The target, a kinase from Bacteroidota, possibly a single domain of it: MVILVMGLPGSGKSYFARQLAALTGAEYINSDKVRRVMLEAATYSDKEKWMVYDEMLRMAVVAAGRDVVLDATFYTQALRMAFTRALEETGRVAFIEVVADEALIRERLRRPRRDSDANFEVYKEMKELWEPLSEPHLVLRSTNENIDSLLDQAMEYIHSEIYEQGTDR

The starting design, an 86-residue minibinder: NFKKKIEKFLKGYFAEVFALYRSFFRKIRKVLKNSSKLSSKSVKEKKKKVVKEFNKEYDKARSEFYSRLDELIEKEKKKKKKKKKQ

Co-folded model of the target and the binder:
């Protein structure tokens, strides 16, 4: 099974996705890590964007037959469709969107771990670019205290996707 | 115009890459179809060869695309400089 975990910066997406991958033993593929490896040599930002997703898709294709958790914003319909079309032969593709209250995102970006003003501006920019999901999906609302509840909901959703496809044969 | 040229170029690249994905999955299915006739070690080795071939073809397609994209971008920059000097 391939799981697309998507969400805006500051949503808690990557923390959830890492925990889900660990719980399921899935291959974990993160866009920020791919960007860092690939773009040490690249200088054009539009090339950056599609090159990162292009490499993530190659990595997911090569991992065919294993469970995979893909961790990126996936902010456009075109990106989600490209991944679904490429990976539909591997079996089930599931969508999980991670969100958080804007007040919580603002609070997370105030912590001394980062220079936060640019991070909240990035959040606002990505929010304006965000296209609503049209596919069946799970929405998880991240708080600072509910990771176990999120993982339980995700596991129920994943099992439900397997069961429903089994009944439609 | 330049944006339309880029979009057409990207569409061509993705069509090529999706053909590579379909070929990869076809070859993997063929290895698995024949797996009852082969040892577990032989199946693993055949899968590794398919992956290696796919990555080689994919890297070649991406490298060629990147090189051609850079040429298109440089050509457009030169056109803008000539217009400013005229």
């Amino acid at each position: 099974m391939v799981i697309l975990v998507m969400g805006l910066p500051g949503s808690g997406k990557s923390y959830f996705a890492r925990q889900l991958a660990a719980l399921t033993g899935a291959e974990y593929i993160n866009s920020d890590k791919v960007r860092r490896v690939m773009l040490e040599a690249a200088t054009y930002s539009d090339k950056e964007k599609w090159m990162v997703y292009d490499e993530m898709l190659r990595m997911a294709v090569v991992a065919a037959g294993r469970d995979v958790v893909l961790d990126a914003t996936f902010y456009t319909q075109a990106l989600r469709m490209a991944f679904t079309r490429a990976l539909e032969e591997t079996g089930r593709v599931a969508f999980i969107e991670v969100v958080a209250d804007e007040a919580l995102i603002r609070e997370r970006l105030r912590r001394p771990r980062r220079d936060s003003d640019a991070n909240f501006e990035v959040y606002k920019e990505m929010k304006e670019l965000w296209e609503p999901l049209s596919e069946p999906h799970l929405v998880l609302r991240s708080t600072n205290e509910n990771i176990d509840s999120l993982l339980d909901q995700a596991m129920e959703y994943i099992h439900s996707e397997i069961y429903e496809q089994g009944t439609d044969r | 115009n330049f944006k339309k040229k880029i979009e057409k170029f990207l569409k061509g690249y993705f069509a090529e890459v999706f053909a590579l994905y379909r070929s990869f999955f076809r070859k993997i299915r063929k290895v698995l179809k024949n797996s009852s006739k082969l040892s577990s070690k032989s199946v693993k080795e055949k899968k590794k060869k398919v992956v290696k071939e796919f990555n080689k073809e994919y890297d070649k397609a991406r490298s060629e695309f990147y090189s051609r994209l850079d040429e298109l971008i440089e050509k457009e920059k030169k056109k803008k400089k000539k217009k400013k000097k005229q």

The site is mostly helical. On the target, W50 and M51 lie among the charged D46, K47, D54, E55 and R58, and a nonpolar stretch of L57, V61, V62, A64 and A86 is bordered by R85, E89 and T90. The binder meets this surface with two helices, the first reaching from target W50 to E89, the second from target V62 to K47. Every structure and every gain or loss in binding described here comes from computation, and none has been measured. Each round modifies the parent, meaning the best design so far.

Round 1 makes the change L69Y in the binder's second helix, and the prediction puts it far ahead of the start. The leucine rests against target W50, while the tyrosine lies against target K47. Binder Y58 also picks up packing against target D54. An aromatic ring offers a broad face to the long aliphatic stem of a lysine, and its hydroxyl is comfortable near solvent, which may explain the gain. The L69Y design becomes the parent.

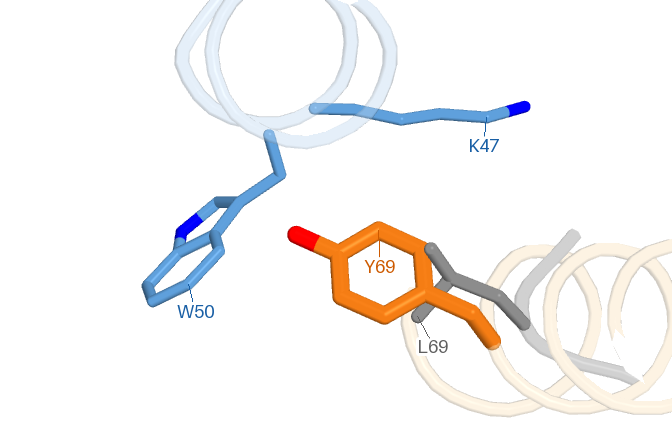
Binder L69Y beside target K47 and W50, with the old side chain gray, the new one orange and target residues blue. These views use one predicted model apiece and draw its polar contacts as dashes; a bond that most other predictions lack is treated as absent in the text.

Round 2 pairs Y58H with Y66F, both in the second helix, and is predicted to be helpful. Both tyrosines hydrogen-bond to target D54 in the parent, and neither replacement does. Binder H58 keeps the contact with target R58, F66 still covers target K47 and M51, and binder R62 now packs against target E55. Those tyrosine hydrogen bonds are evidently dispensable, perhaps because D54 still has binder Y13 and R62 as partners. Credit cannot be divided between the changes, and both are carried forward.

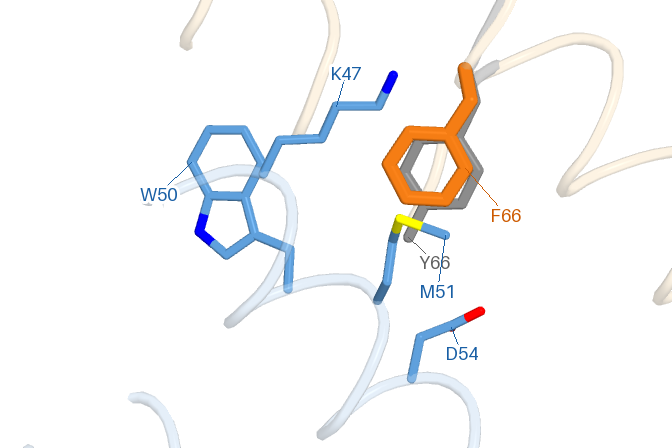
Binder Y66F with target K47, W50, M51 and D54.

In round 3, I6T and F18I in the first helix together score below the parent. Binder position 6 has no lasting contact with the target either way. F18 spans target A82, R85 and A86, whereas isoleucine reaches only R85, although binder F14 now meets target L57 and A82. The branched side chain may fit this patch poorly, but threonine could also be weakening the helix. Neither change is kept.

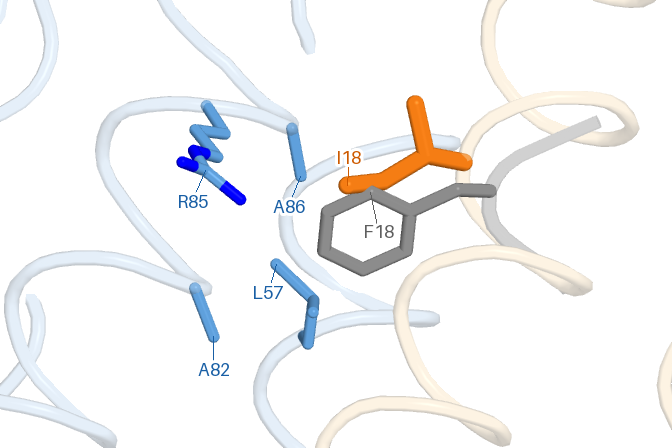
Binder F18I with target L57, A82, R85 and A86.

Round 4 combines F18K, F54R and F66E, and comes out far behind in the prediction. The model cannot place this binder reliably, so there are no new contacts to read. In the parent, binder F18 covers target A82, R85 and A86, binder F54 covers target R58, V61 and V62, and binder F66 covers target K47 and M51. Putting charges in place of all these rings probably removes too much nonpolar packing. The parent stays.

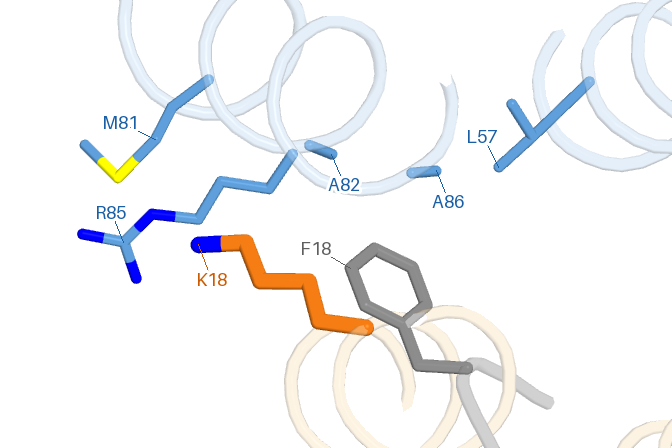
Binder position 18, the site of F18K, with target L57, M81, A82, R85 and A86.

Round 5 brings L10W, F25H and D70E, a set predicted to be harmful. Binder W10 leans on target W50 as the leucine does, and E70 preserves the salt bridge to target K47. The visible loss is at binder position 25, where phenylalanine lies across target V61, A64, E89 and T90 and histidine retains only E89. The smaller, more polar ring is the likeliest cause, though it is not tested alone. The set is dropped.

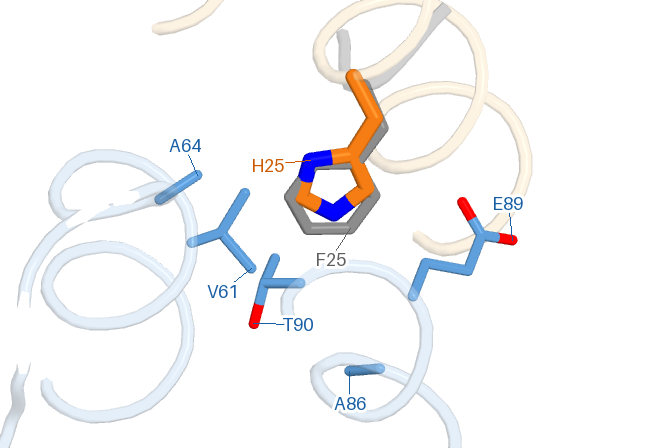
Binder F25H with target V61, A64, A86, E89 and T90.

With L10M, F18L and R29N, round 6 scores level with the parent. Binder M10 stays on target W50, and L18 holds target A86 while binder F14 takes over A82. N29 gives up the arginine's salt bridge to target E89, but binder R22 forms one instead. Neighbors on the first helix seem able to cover these losses. With no gain, the parent is unchanged.

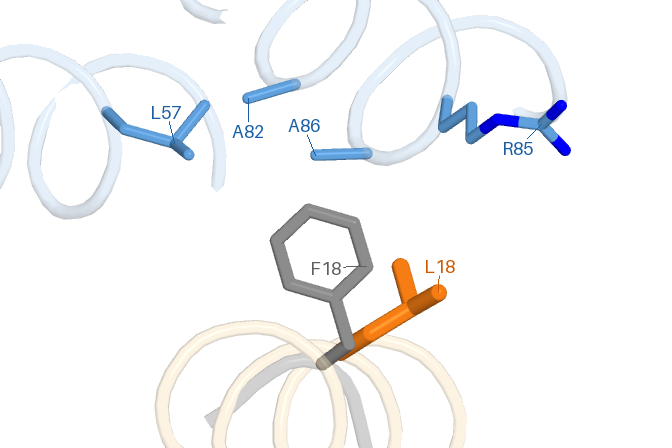
Binder F18L with target L57, A82, R85 and A86.

Round 7 tests F25V alone, and the model finds it very harmful. Valine touches target E89 but lets go of V61, A64 and T90. A new hydrogen bond from binder R29 to the backbone of target E89 does not make up for that. Valine is nonpolar too, so this position appears to need the reach and breadth of the ring as well as its hydrophobicity. F25 stays.

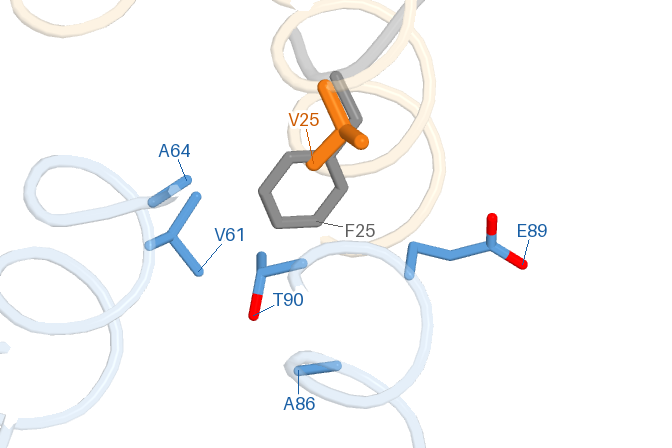
Binder F25V with target V61, A64, A86, E89 and T90.

Round 8, L10Q with Y69S, is predicted to be harmless but no improvement. Binder Q10 only grazes target W50, S69 makes no persistent contact, and binder F66 loses target K47. Binder F65 now packs against target W50, which may compensate in part. Still, the contacts do not explain why the tyrosine that helps so much in round 1 can be removed here. The parent keeps L10 and Y69.

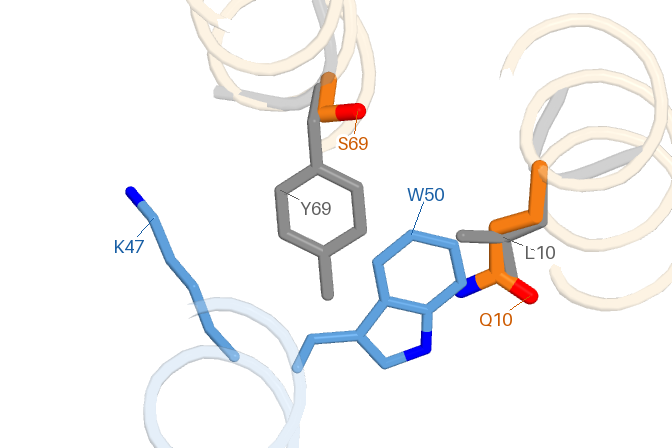
Binder Y69S and L10Q with target K47 and W50.

Round 9 introduces Y13W, F54A and F66G, and the result scores far below the parent. Binder W13 loses the tyrosine's hydrogen bond to target D54, while A54 and G66 hardly reach target V61 and K47, respectively. The binder shifts on the site: its F24 leaves target V61 and V62, and its Y21 trades target A86 for R58. Stripping large side chains from the second helix probably unseats it, and glycine may also loosen the helix itself. None of this is retained.

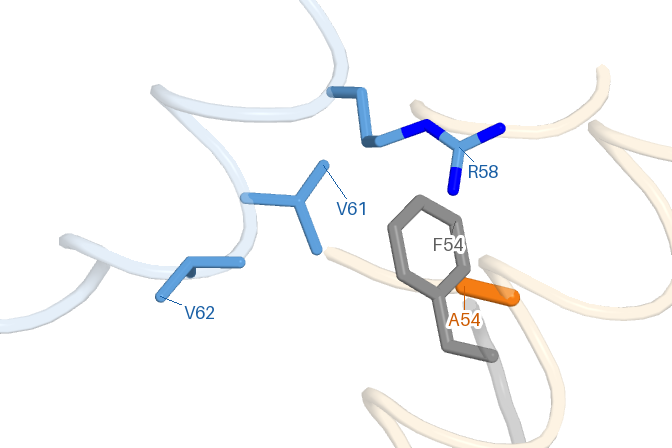
Binder F54A with target R58, V61 and V62.

In round 10, F24V, F25Q and R29K leave the design far behind in the prediction. Binder V24 only brushes target V61, where the ring covers both V61 and V62. Q25 gains hydrogen bonds to target T90 and the backbone of A86, but loses A64. K29 swaps the salt bridge with target E89 for a hydrogen bond to its backbone, and binder R26 supplies a new bridge. The added polar contacts seem a poor exchange for aromatic cover over the target's valines, and the changes are discarded.

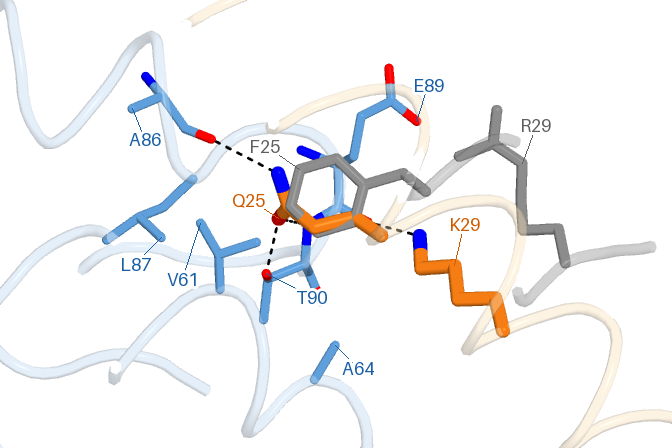
Binder F25Q and R29K with target V61, A64, A86, L87, E89 and T90.

Round 11 tries L10F, F54M and F66L, which the model judges harmful. Binder F10 remains on target W50, and L66 adds W50 to its contacts with target K47 and M51. Binder M54, however, sits only loosely on target R58, V61 and V62, and binder F24 loses V62. A flexible methionine may fill this space less well than a flat ring, though the other changes could contribute. The parent stands.

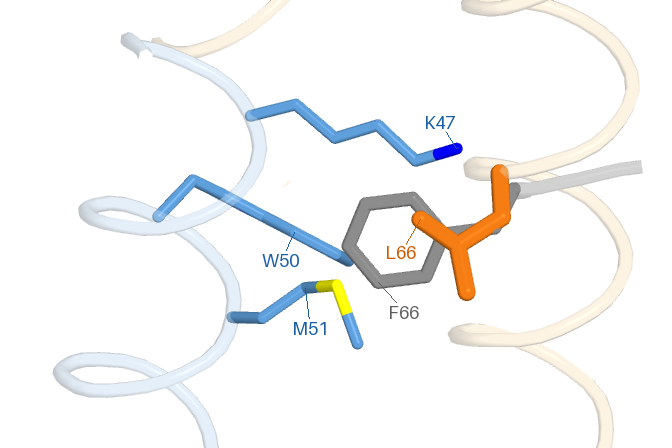
Binder F66L with target K47, W50 and M51.

Round 12 isolates F18L, and the prediction is essentially unchanged. Leucine keeps target R85 and A86, and binder F14 picks up A82. This position evidently can do without an aromatic ring if a suitable nonpolar side chain fills it. The change is not adopted.

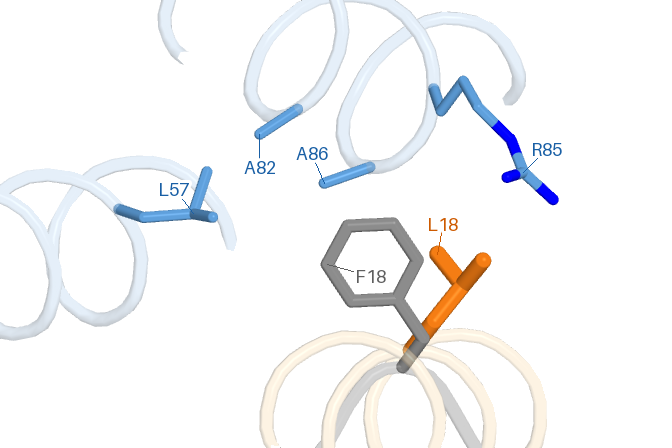
Binder F18L against target L57, A82, R85 and A86.

Round 13 makes F18R, which scores below the parent. The packing against target A82, R85 and A86 disappears, and the new arginine sits close to the positive charge of target R85. Lost nonpolar contact and charge repulsion probably both count, so the parent retains F18.

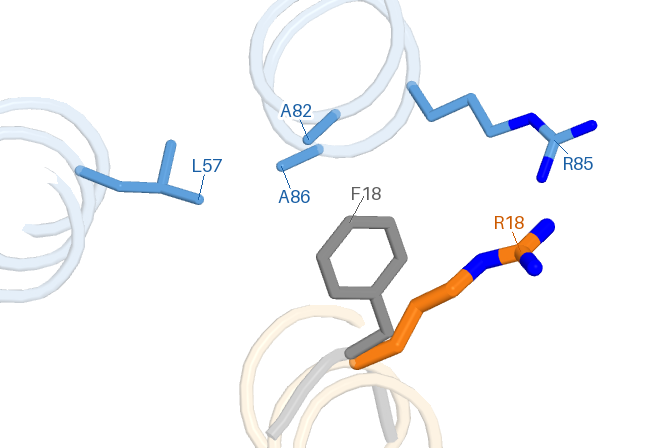
Binder F18R with target L57, A82, R85 and A86.

Round 14 combines L10K, L32K and F65A, and comes out ahead in the prediction. Binder K10 packs against target W50 like the leucine and adds a salt bridge to target D46. Lysine suits such a spot, with a nonpolar stem for the ring and a charged tip for the acid. Binder position 32 stays out of contact, and A65 skims target W50, where F65 has no steady contact. Binder F9 now also meets target W50, and binder Y69 hydrogen-bonds to target D46. The new links to D46 are a plausible source of the gain, but no change is isolated. All three enter the parent.

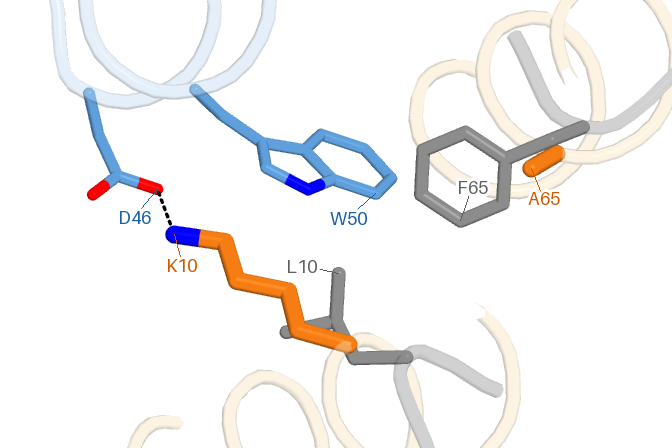
Binder L10K and F65A with target D46 and W50.

Round 15, K10N with F24I, is predicted to be very harmful. The short, neutral N10 loses the salt bridge to target D46 and most of its contact with W50, and binder Y69 comes away from both. Binder I24 has only a faint contact with target V61 and none with V62. Since Q10 is tolerated in round 8, on an earlier parent, the loss of F24 may matter considerably, but both ends of the interface weaken together. Both changes are rejected.

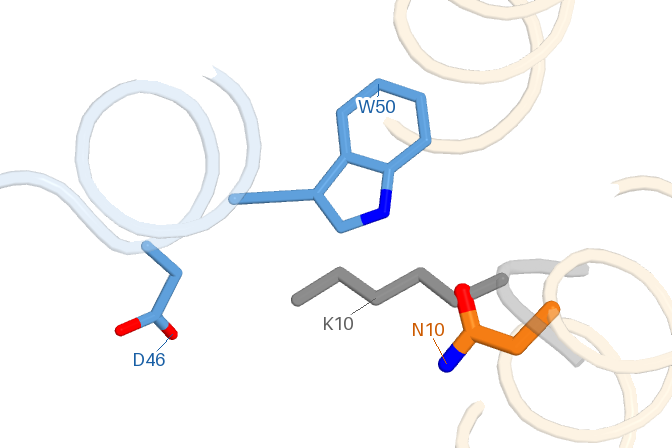
Binder K10N with target D46 and W50.

In round 16, N55H and H58Q in the second helix score far below the parent. No dependable binding pose emerges. In the parent, binder N55 hydrogen-bonds to target R58 and binder H58 packs against it, so disturbing both partners of this arginine may be the cause. Without new contacts that remains a guess, and the parent is kept.

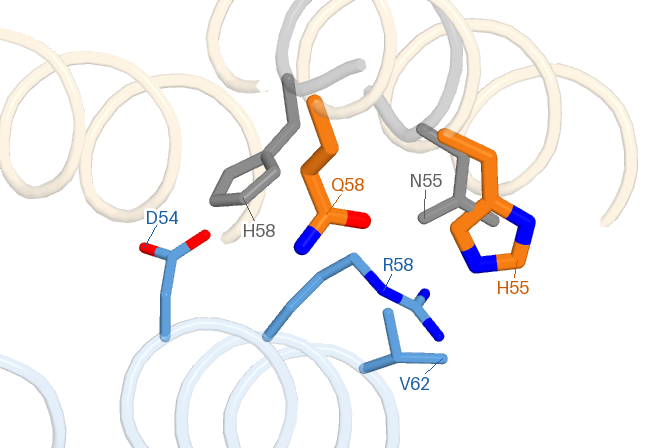
Binder N55H and H58Q, laid onto the parent's pose, with target D54, R58 and V62.

Round 17 applies F18L to the current parent, and the model again finds it harmless, with no gain. Leucine touches target R85 and A86 just as the phenylalanine does, and binder F14 joins in at R85. The similar coverage fits the similar outcome, and F18 remains.

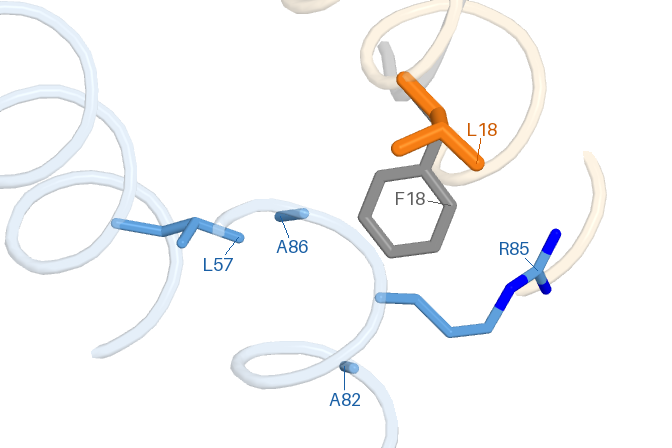
Binder F18L near target L57, A82, R85 and A86.

The best design is the parent made in round 14. It carries L10K, L32K, Y58H, F65A, Y66F and L69Y, has a confidently modelled interface, and comes out far ahead of the start in the prediction.

Its sequence: NFKKKIEKFKKGYFAEVFALYRSFFRKIRKVKKNSSKLSSKSVKEKKKKVVKEFNKEHDKARSEAFSRYDELIEKEKKKKKKKKKQ

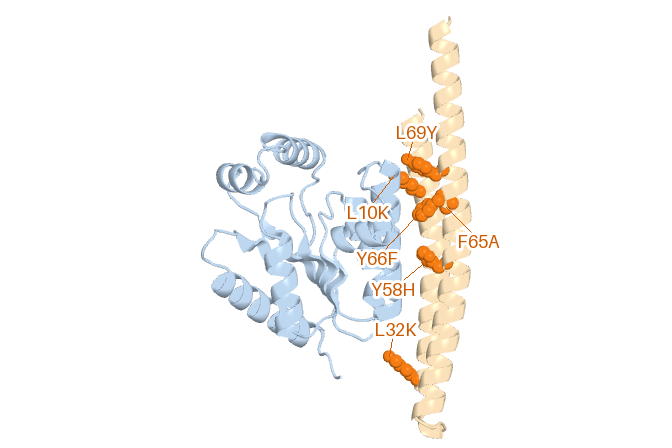
The final complex, with the target pale blue, the binder pale orange and side chains that differ from the start as orange spheres.

The predictions favor broad aromatic cover over the target's nonpolar stretch around V61 and V62, supplied by binder Y21, F24, F25 and F54. The evidence is most direct for F25, while F24 and F54 are replaced only alongside other changes and Y21 is untested. Binder position 18 takes phenylalanine or leucine against target R85 and A86.

Around target D46, K47 and W50, the favored design combines packing with polar ends: binder K10 and Y69 reach D46, F9 and F66 lie on W50, and D70 pairs with K47, although positions 10 and 69 tolerate some substitution. In the middle, it keeps binder Y13 and R62 on target D54, and binder N55 and H58 on target R58. The salt bridge from binder R29 to target E89 appears replaceable by a neighbor's.

The predictions argue against a positive charge at binder position 18, smaller or polar side chains in place of the rings at 24, 25 and 54, and exchanging both partners of target R58 for histidine and glutamine. Extra hydrogen bonds do not appear to repay lost packing over the target's valines.